The binder covered a surface of a DUF1330 domain-containing protein from Bacteroidota where a helix lies beside several strands and their neighboring loops. Aromatic and aliphatic side chains share this surface with charged and polar ones.

Target sequence: MNLKIFLIIIGFINPQEQESFEHYATTMRTLYETVDAKVVDPYPIVQTIKGDEKPDFIMVVEFPNQEAFVKLFSSEAYQKIVPYREKGFKKLDVFVSKK

Starting binder, a 91-residue miniprotein with three helices: MKEKEKDKEIAEKKEIYIKKEKKVLIYFFRFLDENPSEEVLKEFEKDIRKLIKEARKEYENTDNEELKEEFQELMARAMALLFFIILYENR

Predicted starting complex, target first:
């Protein structure tokens, strides 16, 4: 039984680094397309009711299989934009789920 | 007296924040509900980029720490929409 891979991404944006943030975003669009991954559920967060965290968004990205997921995140293209991720986000929590 | 005038300035800036926050929420609603075309998405992007620039100016020109935090949060929220728009472009 082949399970799809879902990334659950919780983003805390650094508004002081808009250029780095956008570079990461435009590159990730290309990388997702390359492996047939797609954003299936974008959730802007408007309020935190309980807890100390104030994320700006939650996003679910679907990969067709584990090979696609591994290919993207092990790629040289992804590794090259890690510094931009580190600047553009205060925090980026990424969780893997299978269905 | 100076405290009274600062309180009035803070209240005016909070109203600006509230109006911009409502605009961001309206754009999120339209993005999610309307399945906008490439042309409409580019219009959204243009408007949200303008809003981010305006919020940054308010952040830079505001001495009150609570207001600075609010405008930073507004910028980040608007940038979340910009992130989604960028990811959806040319799809």

The structures and binding changes were all computational predictions, made by a model for each variant rather than measured. Initially, the binder's third helix ran between the target's helix and strands, its second helix approached target P15, Q18 and E22, and its first touched target P44. Each design placed substitutions in the current lead, the best binder so far.

## Design 1: L25K/R91Q

Binder L25, in the first helix, grazed target V46, and the terminal R91 grazed target E33. According to the model, L25K/R91Q likely enhanced binding, and it became the current lead. Neither new residue made a steady contact, although binder Y59 now rested on target Q16. The contacts did not clearly explain the gain.

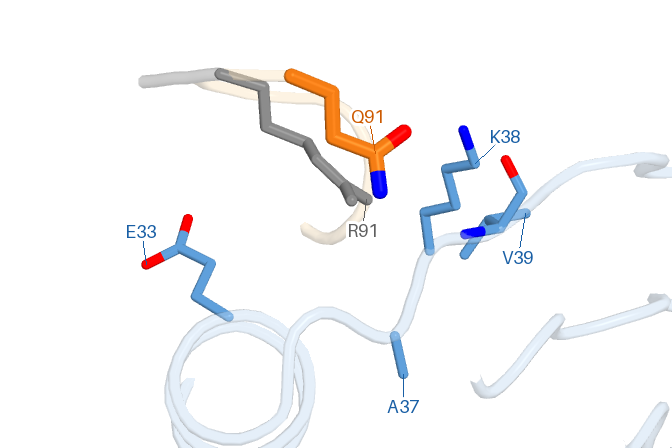
R91Q near target E33, K38 and V39, with the old side chain gray, the new one orange and target residues blue. These views use one predicted model apiece and draw its polar contacts as dashes; the text counts only contacts that most of the models share.

## Design 2: R49H/F83K

In the second helix, R49 formed a salt bridge with target E22; in the third, F83 sat among target F21, A25, F57, M59 and F89. Carrying R49H/F83K, the modelled complex appeared less stable than the current lead, which was retained. H49 hydrogen-bonded to E22, while K83 lost A25 and F89. Placing a charge in a hydrophobic pocket was probably costly, though the lost salt bridge may have contributed.

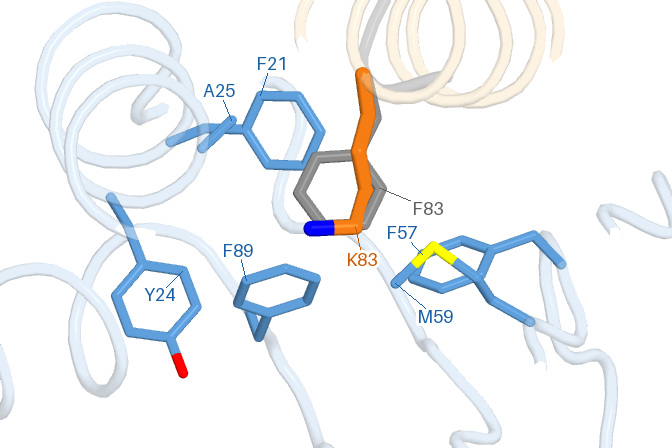
F83K among target F21, A25, F57, M59 and F89.

## Design 3: I52M/Y88N

I52, in the second helix, brushed target Q18, and Y88, late in the third, lay against target V39 and P42. Upon I52M/Y88N, the complex was predicted to form about as readily, so the lead was unchanged. M52 settled against Q18, while N88 made no lasting contact. The tyrosine seemed dispensable, unless the methionine offset its loss.

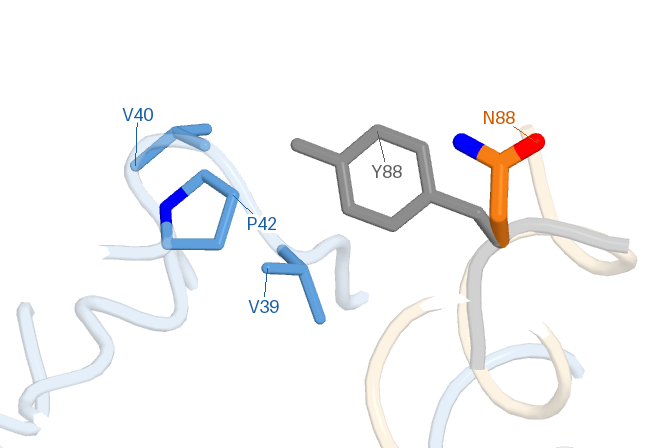
Y88N beside target V39, V40 and P42.

## Design 4: A76R/Q91M

A76, in the third helix, touched target I13, while Q91 had no steady partner. With A76R/Q91M present, the binder's grip was expected to stay about the same, and neither substitution was kept. R76 exchanged I13 for target P15 and a salt bridge with target D56; M91 grazed target R29. A new salt bridge thus brought no evident net gain, perhaps because exposed charges are already well solvated.

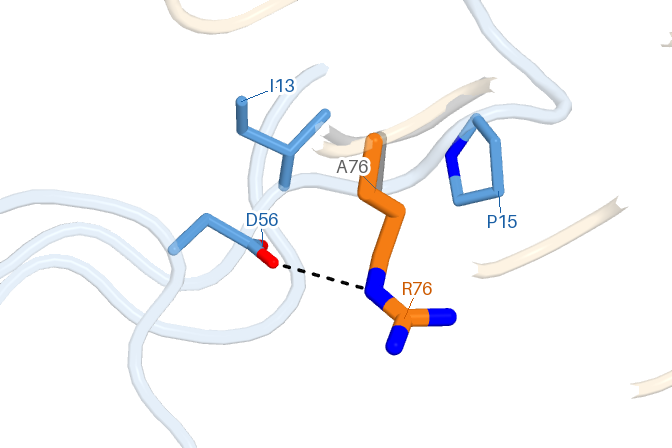
A76R near target I13, P15 and D56.

## Design 5: I52L/F83Y

I52 lightly touched target Q18, and F83 occupied the hydrophobic pocket. The model suggested that I52L/F83Y likely had little effect on binding, and the lead stood. Both replacements kept their predecessors' partners. Tyrosine presumably fitted because it preserved the aromatic ring.

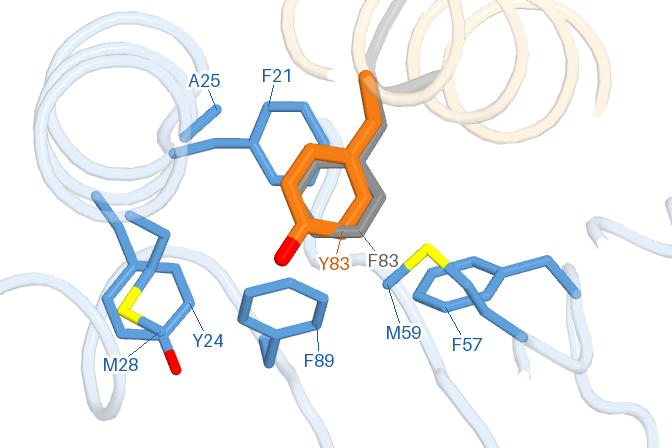
F83Y among target F21, A25, F57, M59 and F89.

## Design 6: R56K/A76F

R56, in the second helix, hydrogen-bonded to target Q18 and the backbone of target P15, while A76 lay on target I13. The R56K/A76F change was predicted to hurt binding severely and was discarded. The model could not place the binder reliably, so no contacts could explain the loss. Lysine may have failed to reproduce arginine's hydrogen bonds, or a rigid ring may have crowded position 76, where flexible arginine had fitted.

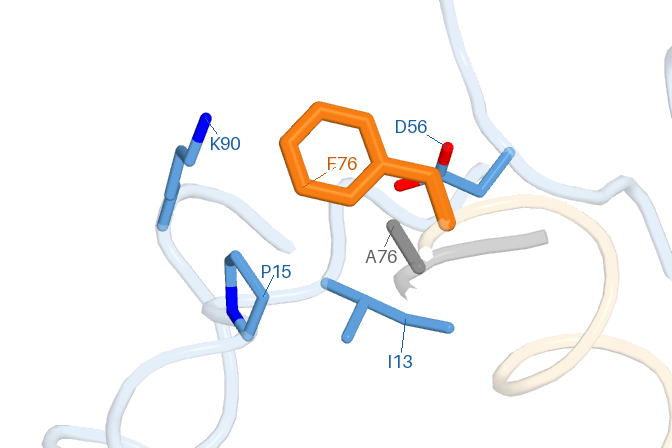
A76F near target I13, P15, D56 and K90.

## Design 7: I86M/L87Y

In the third helix, I86 rested on target A25, and L87 nestled among target M28, R29, Y32, V39 and M59. With I86M/L87Y, the modelled complex appeared far less stable than the current lead, and the pair was dropped. M86 only skimmed target E22 and T26. Y87 hydrogen-bonded to the V39 backbone but lost M28, Y32 and M59. The hydrogen bond apparently could not repay poorer packing at both positions.

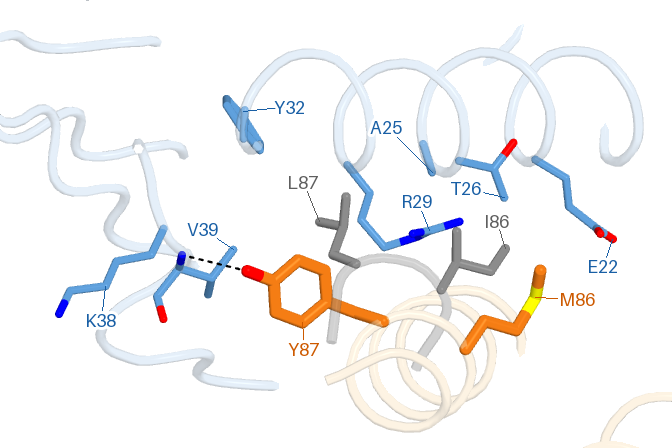
I86M/L87Y near target E22, A25, T26, R29, Y32 and V39.

## Design 8: F84G/E89K

Also in the third helix, F84 covered target P42, Y43, P44, F57 and M59, and E89 formed a salt bridge with target R29. Upon F84G/E89K, the complex was predicted to form much less readily, and the lead was retained. G84 scarcely reached P42, and K89 had no steady partner. Glycine probably left a cavity and weakened the helix, but its effect could not be separated from the charge reversal.

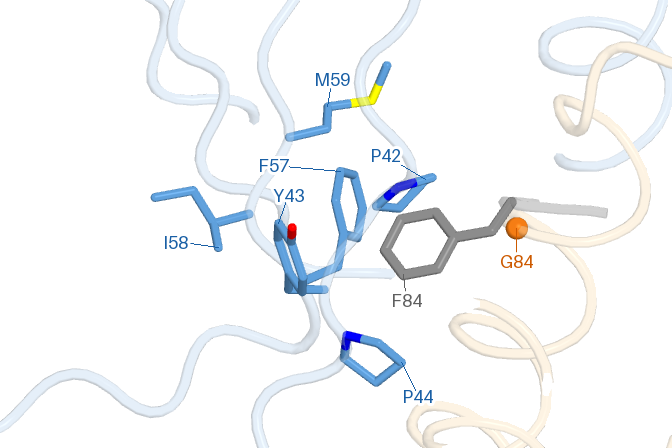
F84G over target P42, Y43, P44, F57 and M59.

## Design 9: A76Q/L87F

A76 contacted target I13, and L87 filled the site around target M28, Y32 and V39. Given A76Q/L87F, the binder's hold was expected to remain similar, so neither was adopted. Q76 touched target P15 and hydrogen-bonded to target D56 and K90. F87 kept leucine's partners and added target A25. Since a ring fitted here, the loss in design 7 more likely arose from the tyrosine hydroxyl, I86M or both.

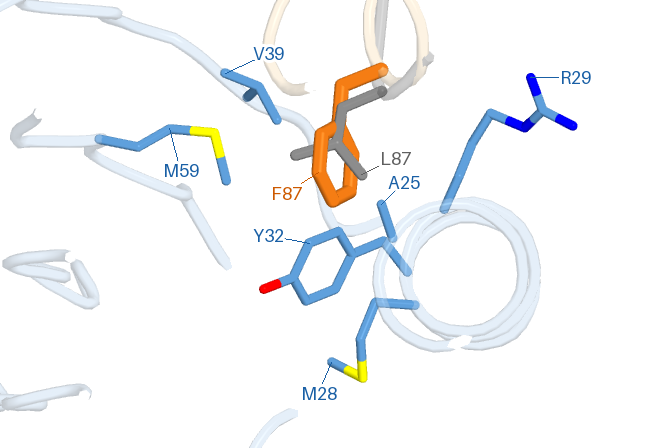
L87F among target A25, M28, R29, Y32, V39 and M59.

## Design 10: L82Y/F83I

L82 lay against target E22, next to binder F83 in its pocket. The L82Y/F83I change greatly hurt predicted binding and was set aside. Y82 touched target F21 and E22, but I83 retained only target A25. Shorter, branched isoleucine probably could not reach the pocket's aromatic walls, although the bulkier Y82 may also have disturbed the fit.

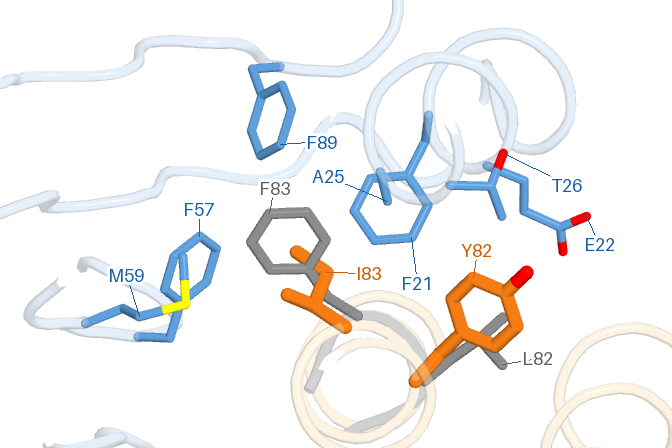
L82Y/F83I near target F21, E22, A25, F57, M59 and F89.

## Design 11: R49Y/I86N

R49 paired with target E22, and I86 covered target A25. By the model's account, R49Y/I86N likely diminished binding sharply, and the lead stayed. Y49 merely brushed target Q18, N86 grazed target R29, and binder F83 lost target F57. Removing a salt bridge while making a nonpolar contact polar may have unseated the binder from the target's helix.

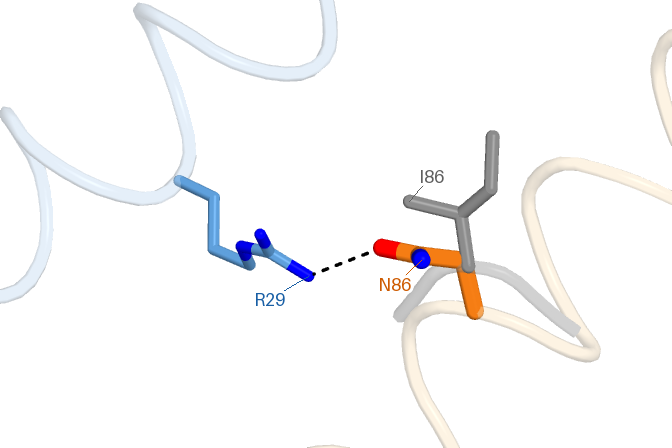
I86N near target R29, with the old binder superimposed on the new pose.

## Design 12: F84D/Y88L

F84 lay across the target's strands, and Y88 touched target V39 and P42. Carrying F84D/Y88L, the computed complex appeared much less stable than the current lead, and the design was dropped. D84 touched target P42 and P44 but sat near the like-charged target D41, while L88 made no steady contact. Because design 3 had tolerated losing Y88, lost packing and repulsion at position 84 were the likelier causes.

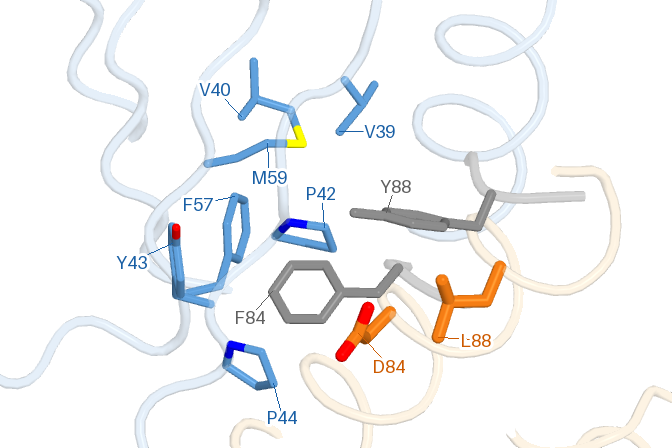
F84D/Y88L over target V39, P42, Y43, P44, F57 and M59.

## Design 13: Y88F/Q91R

Y88 rested on target V39 and P42, while Q91 lacked a stable contact. Upon Y88F/Q91R, the modelled complex formed about as readily, leaving the lead in place. F88 kept the same partners, suggesting that the hydroxyl mattered little. The restored R91 again grazed target E33, hinting that R91Q alone had not driven the gain in design 1.

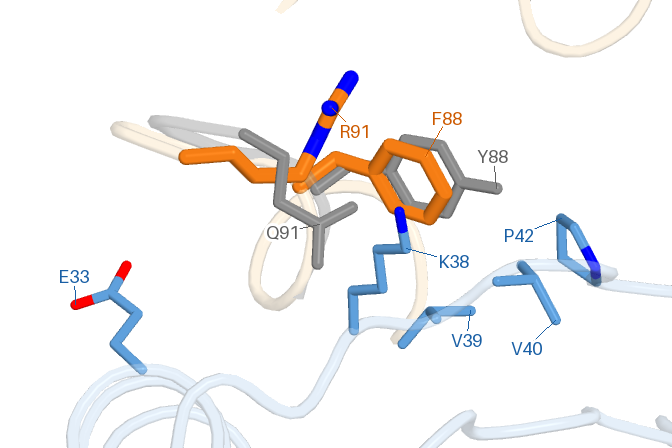
Y88F/Q91R near target E33, K38, V39 and P42.

## Design 14: Q72N/N90G

Toward opposite ends of the third helix, Q72 lay on target P15 and N90 brushed target E33. With Q72N/N90G present, the binder's hold was predicted to tighten, and this design became the current lead. N72 hydrogen-bonded to target Q16, while G90 grazed target R29 and E33. Binder A76 gained target P15, and binder Q91 now touched target K38 and hydrogen-bonded to the target V39 backbone. Glycine may have freed the terminus to settle there, but neither substitution was tested alone.

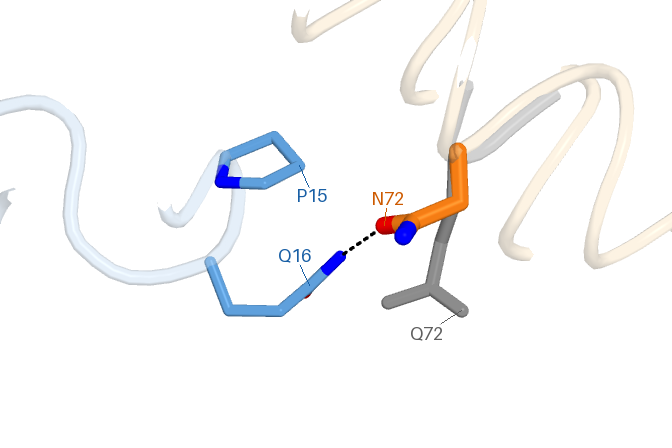
Q72N beside target P15 and Q16.

## Design 15: L67V/F83Y

L67, early in the third helix, had no steady target partner, whereas F83 filled its pocket. The L67V/F83Y change was roughly neutral for predicted binding and was not kept. V67 likewise made no lasting contact, and Y83 preserved the pocket contacts, consistent with design 5.

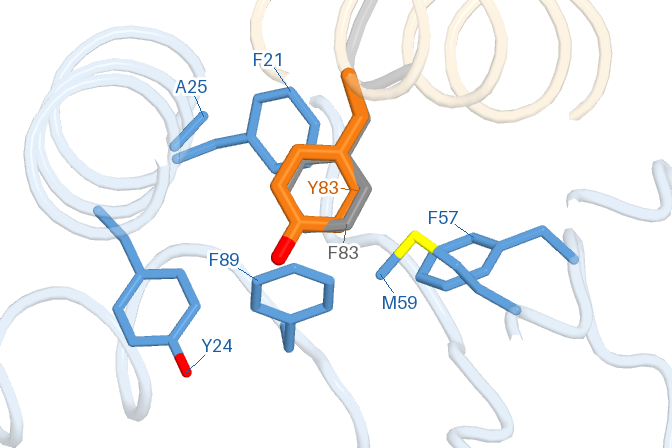
F83Y with target F21, Y24, A25, F57, M59 and F89.

## Design 16: I52L/E54R

In the second helix, I52 skimmed target Q18, and E54 made no persistent target contact. From what the model indicated, I52L/E54R likely left binding about the same, and the lead stood. L52 still skimmed Q18, and R54 found no partner, so the charge reversal was probably too peripheral to matter.

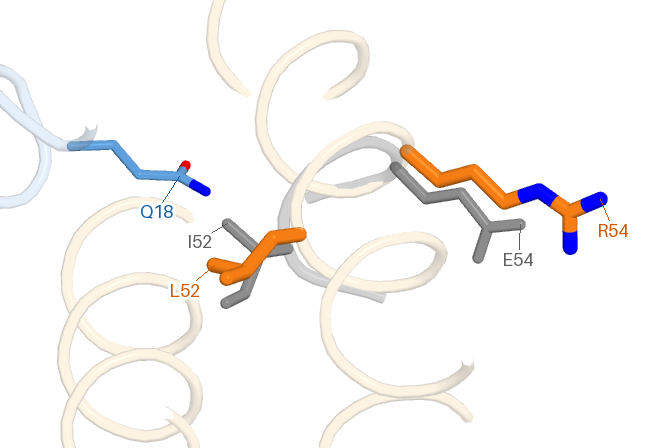
I52L/E54R shown with target Q18.

## Design 17: K14R/F83Y

K14, in the first helix, lay outside the interface, and F83 lay at its center. Carrying K14R/F83Y, the modelled complex appeared about as stable as the current lead, which was retained. R14 made no steady contact, and Y83 kept phenylalanine's partners, again suggesting that either ring suited the pocket.

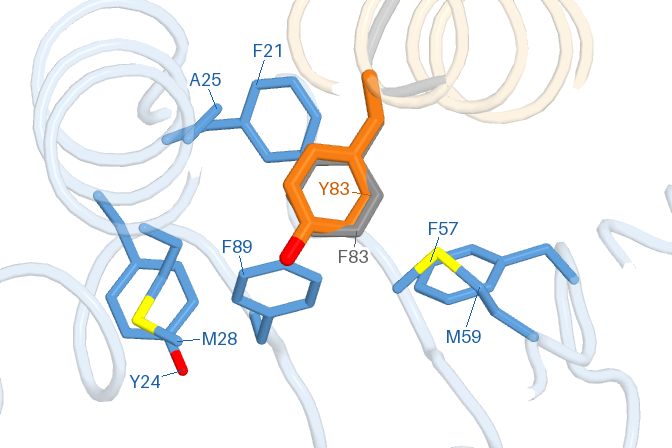
F83Y surrounded by target F21, A25, M28, F57, M59 and F89.

## The final design and its interface

The best predicted binder was design 14, which carried L25K/Q72N/N90G/R91Q relative to the start and had a confidently modelled interface.

Final sequence: MKEKEKDKEIAEKKEIYIKKEKKVKIYFFRFLDENPSEEVLKEFEKDIRKLIKEARKEYENTDNEELKEEFNELMARAMALLFFIILYEGQ

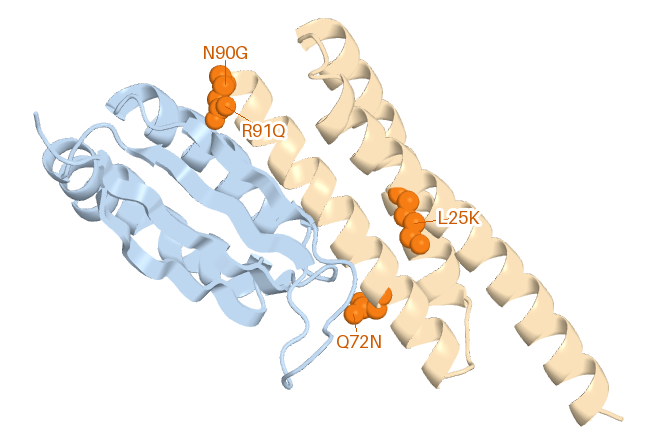
The whole final complex, with the target pale blue, the binder pale orange and side chains that differ from the start as orange spheres.

The predictions favored a hydrophobic helical face, built from binder M79, F83, F84, I86 and L87, lying between the target's helix and strands. Position 83 suited phenylalanine or tyrosine, 84 phenylalanine, 86 isoleucine, and 87 leucine or phenylalanine; M79 was never varied. Around this core, the favored design had polar links from binder R49 to target E22, R56 to target P15 and Q18, N72 to target Q16, E89 to target R29, and Q91, following a glycine, to the target V39 backbone. Binder positions 52 and 88 were permissive, and 76 accepted alanine or a flexible polar side chain.

Because substitutions came in pairs, individual penalties remained inferences. With that caution, the predictions favored keeping R49 and R56 and avoiding charge or loss of the ring at 83 and 84, methionine or asparagine at 86, tyrosine at 87 and phenylalanine at 76.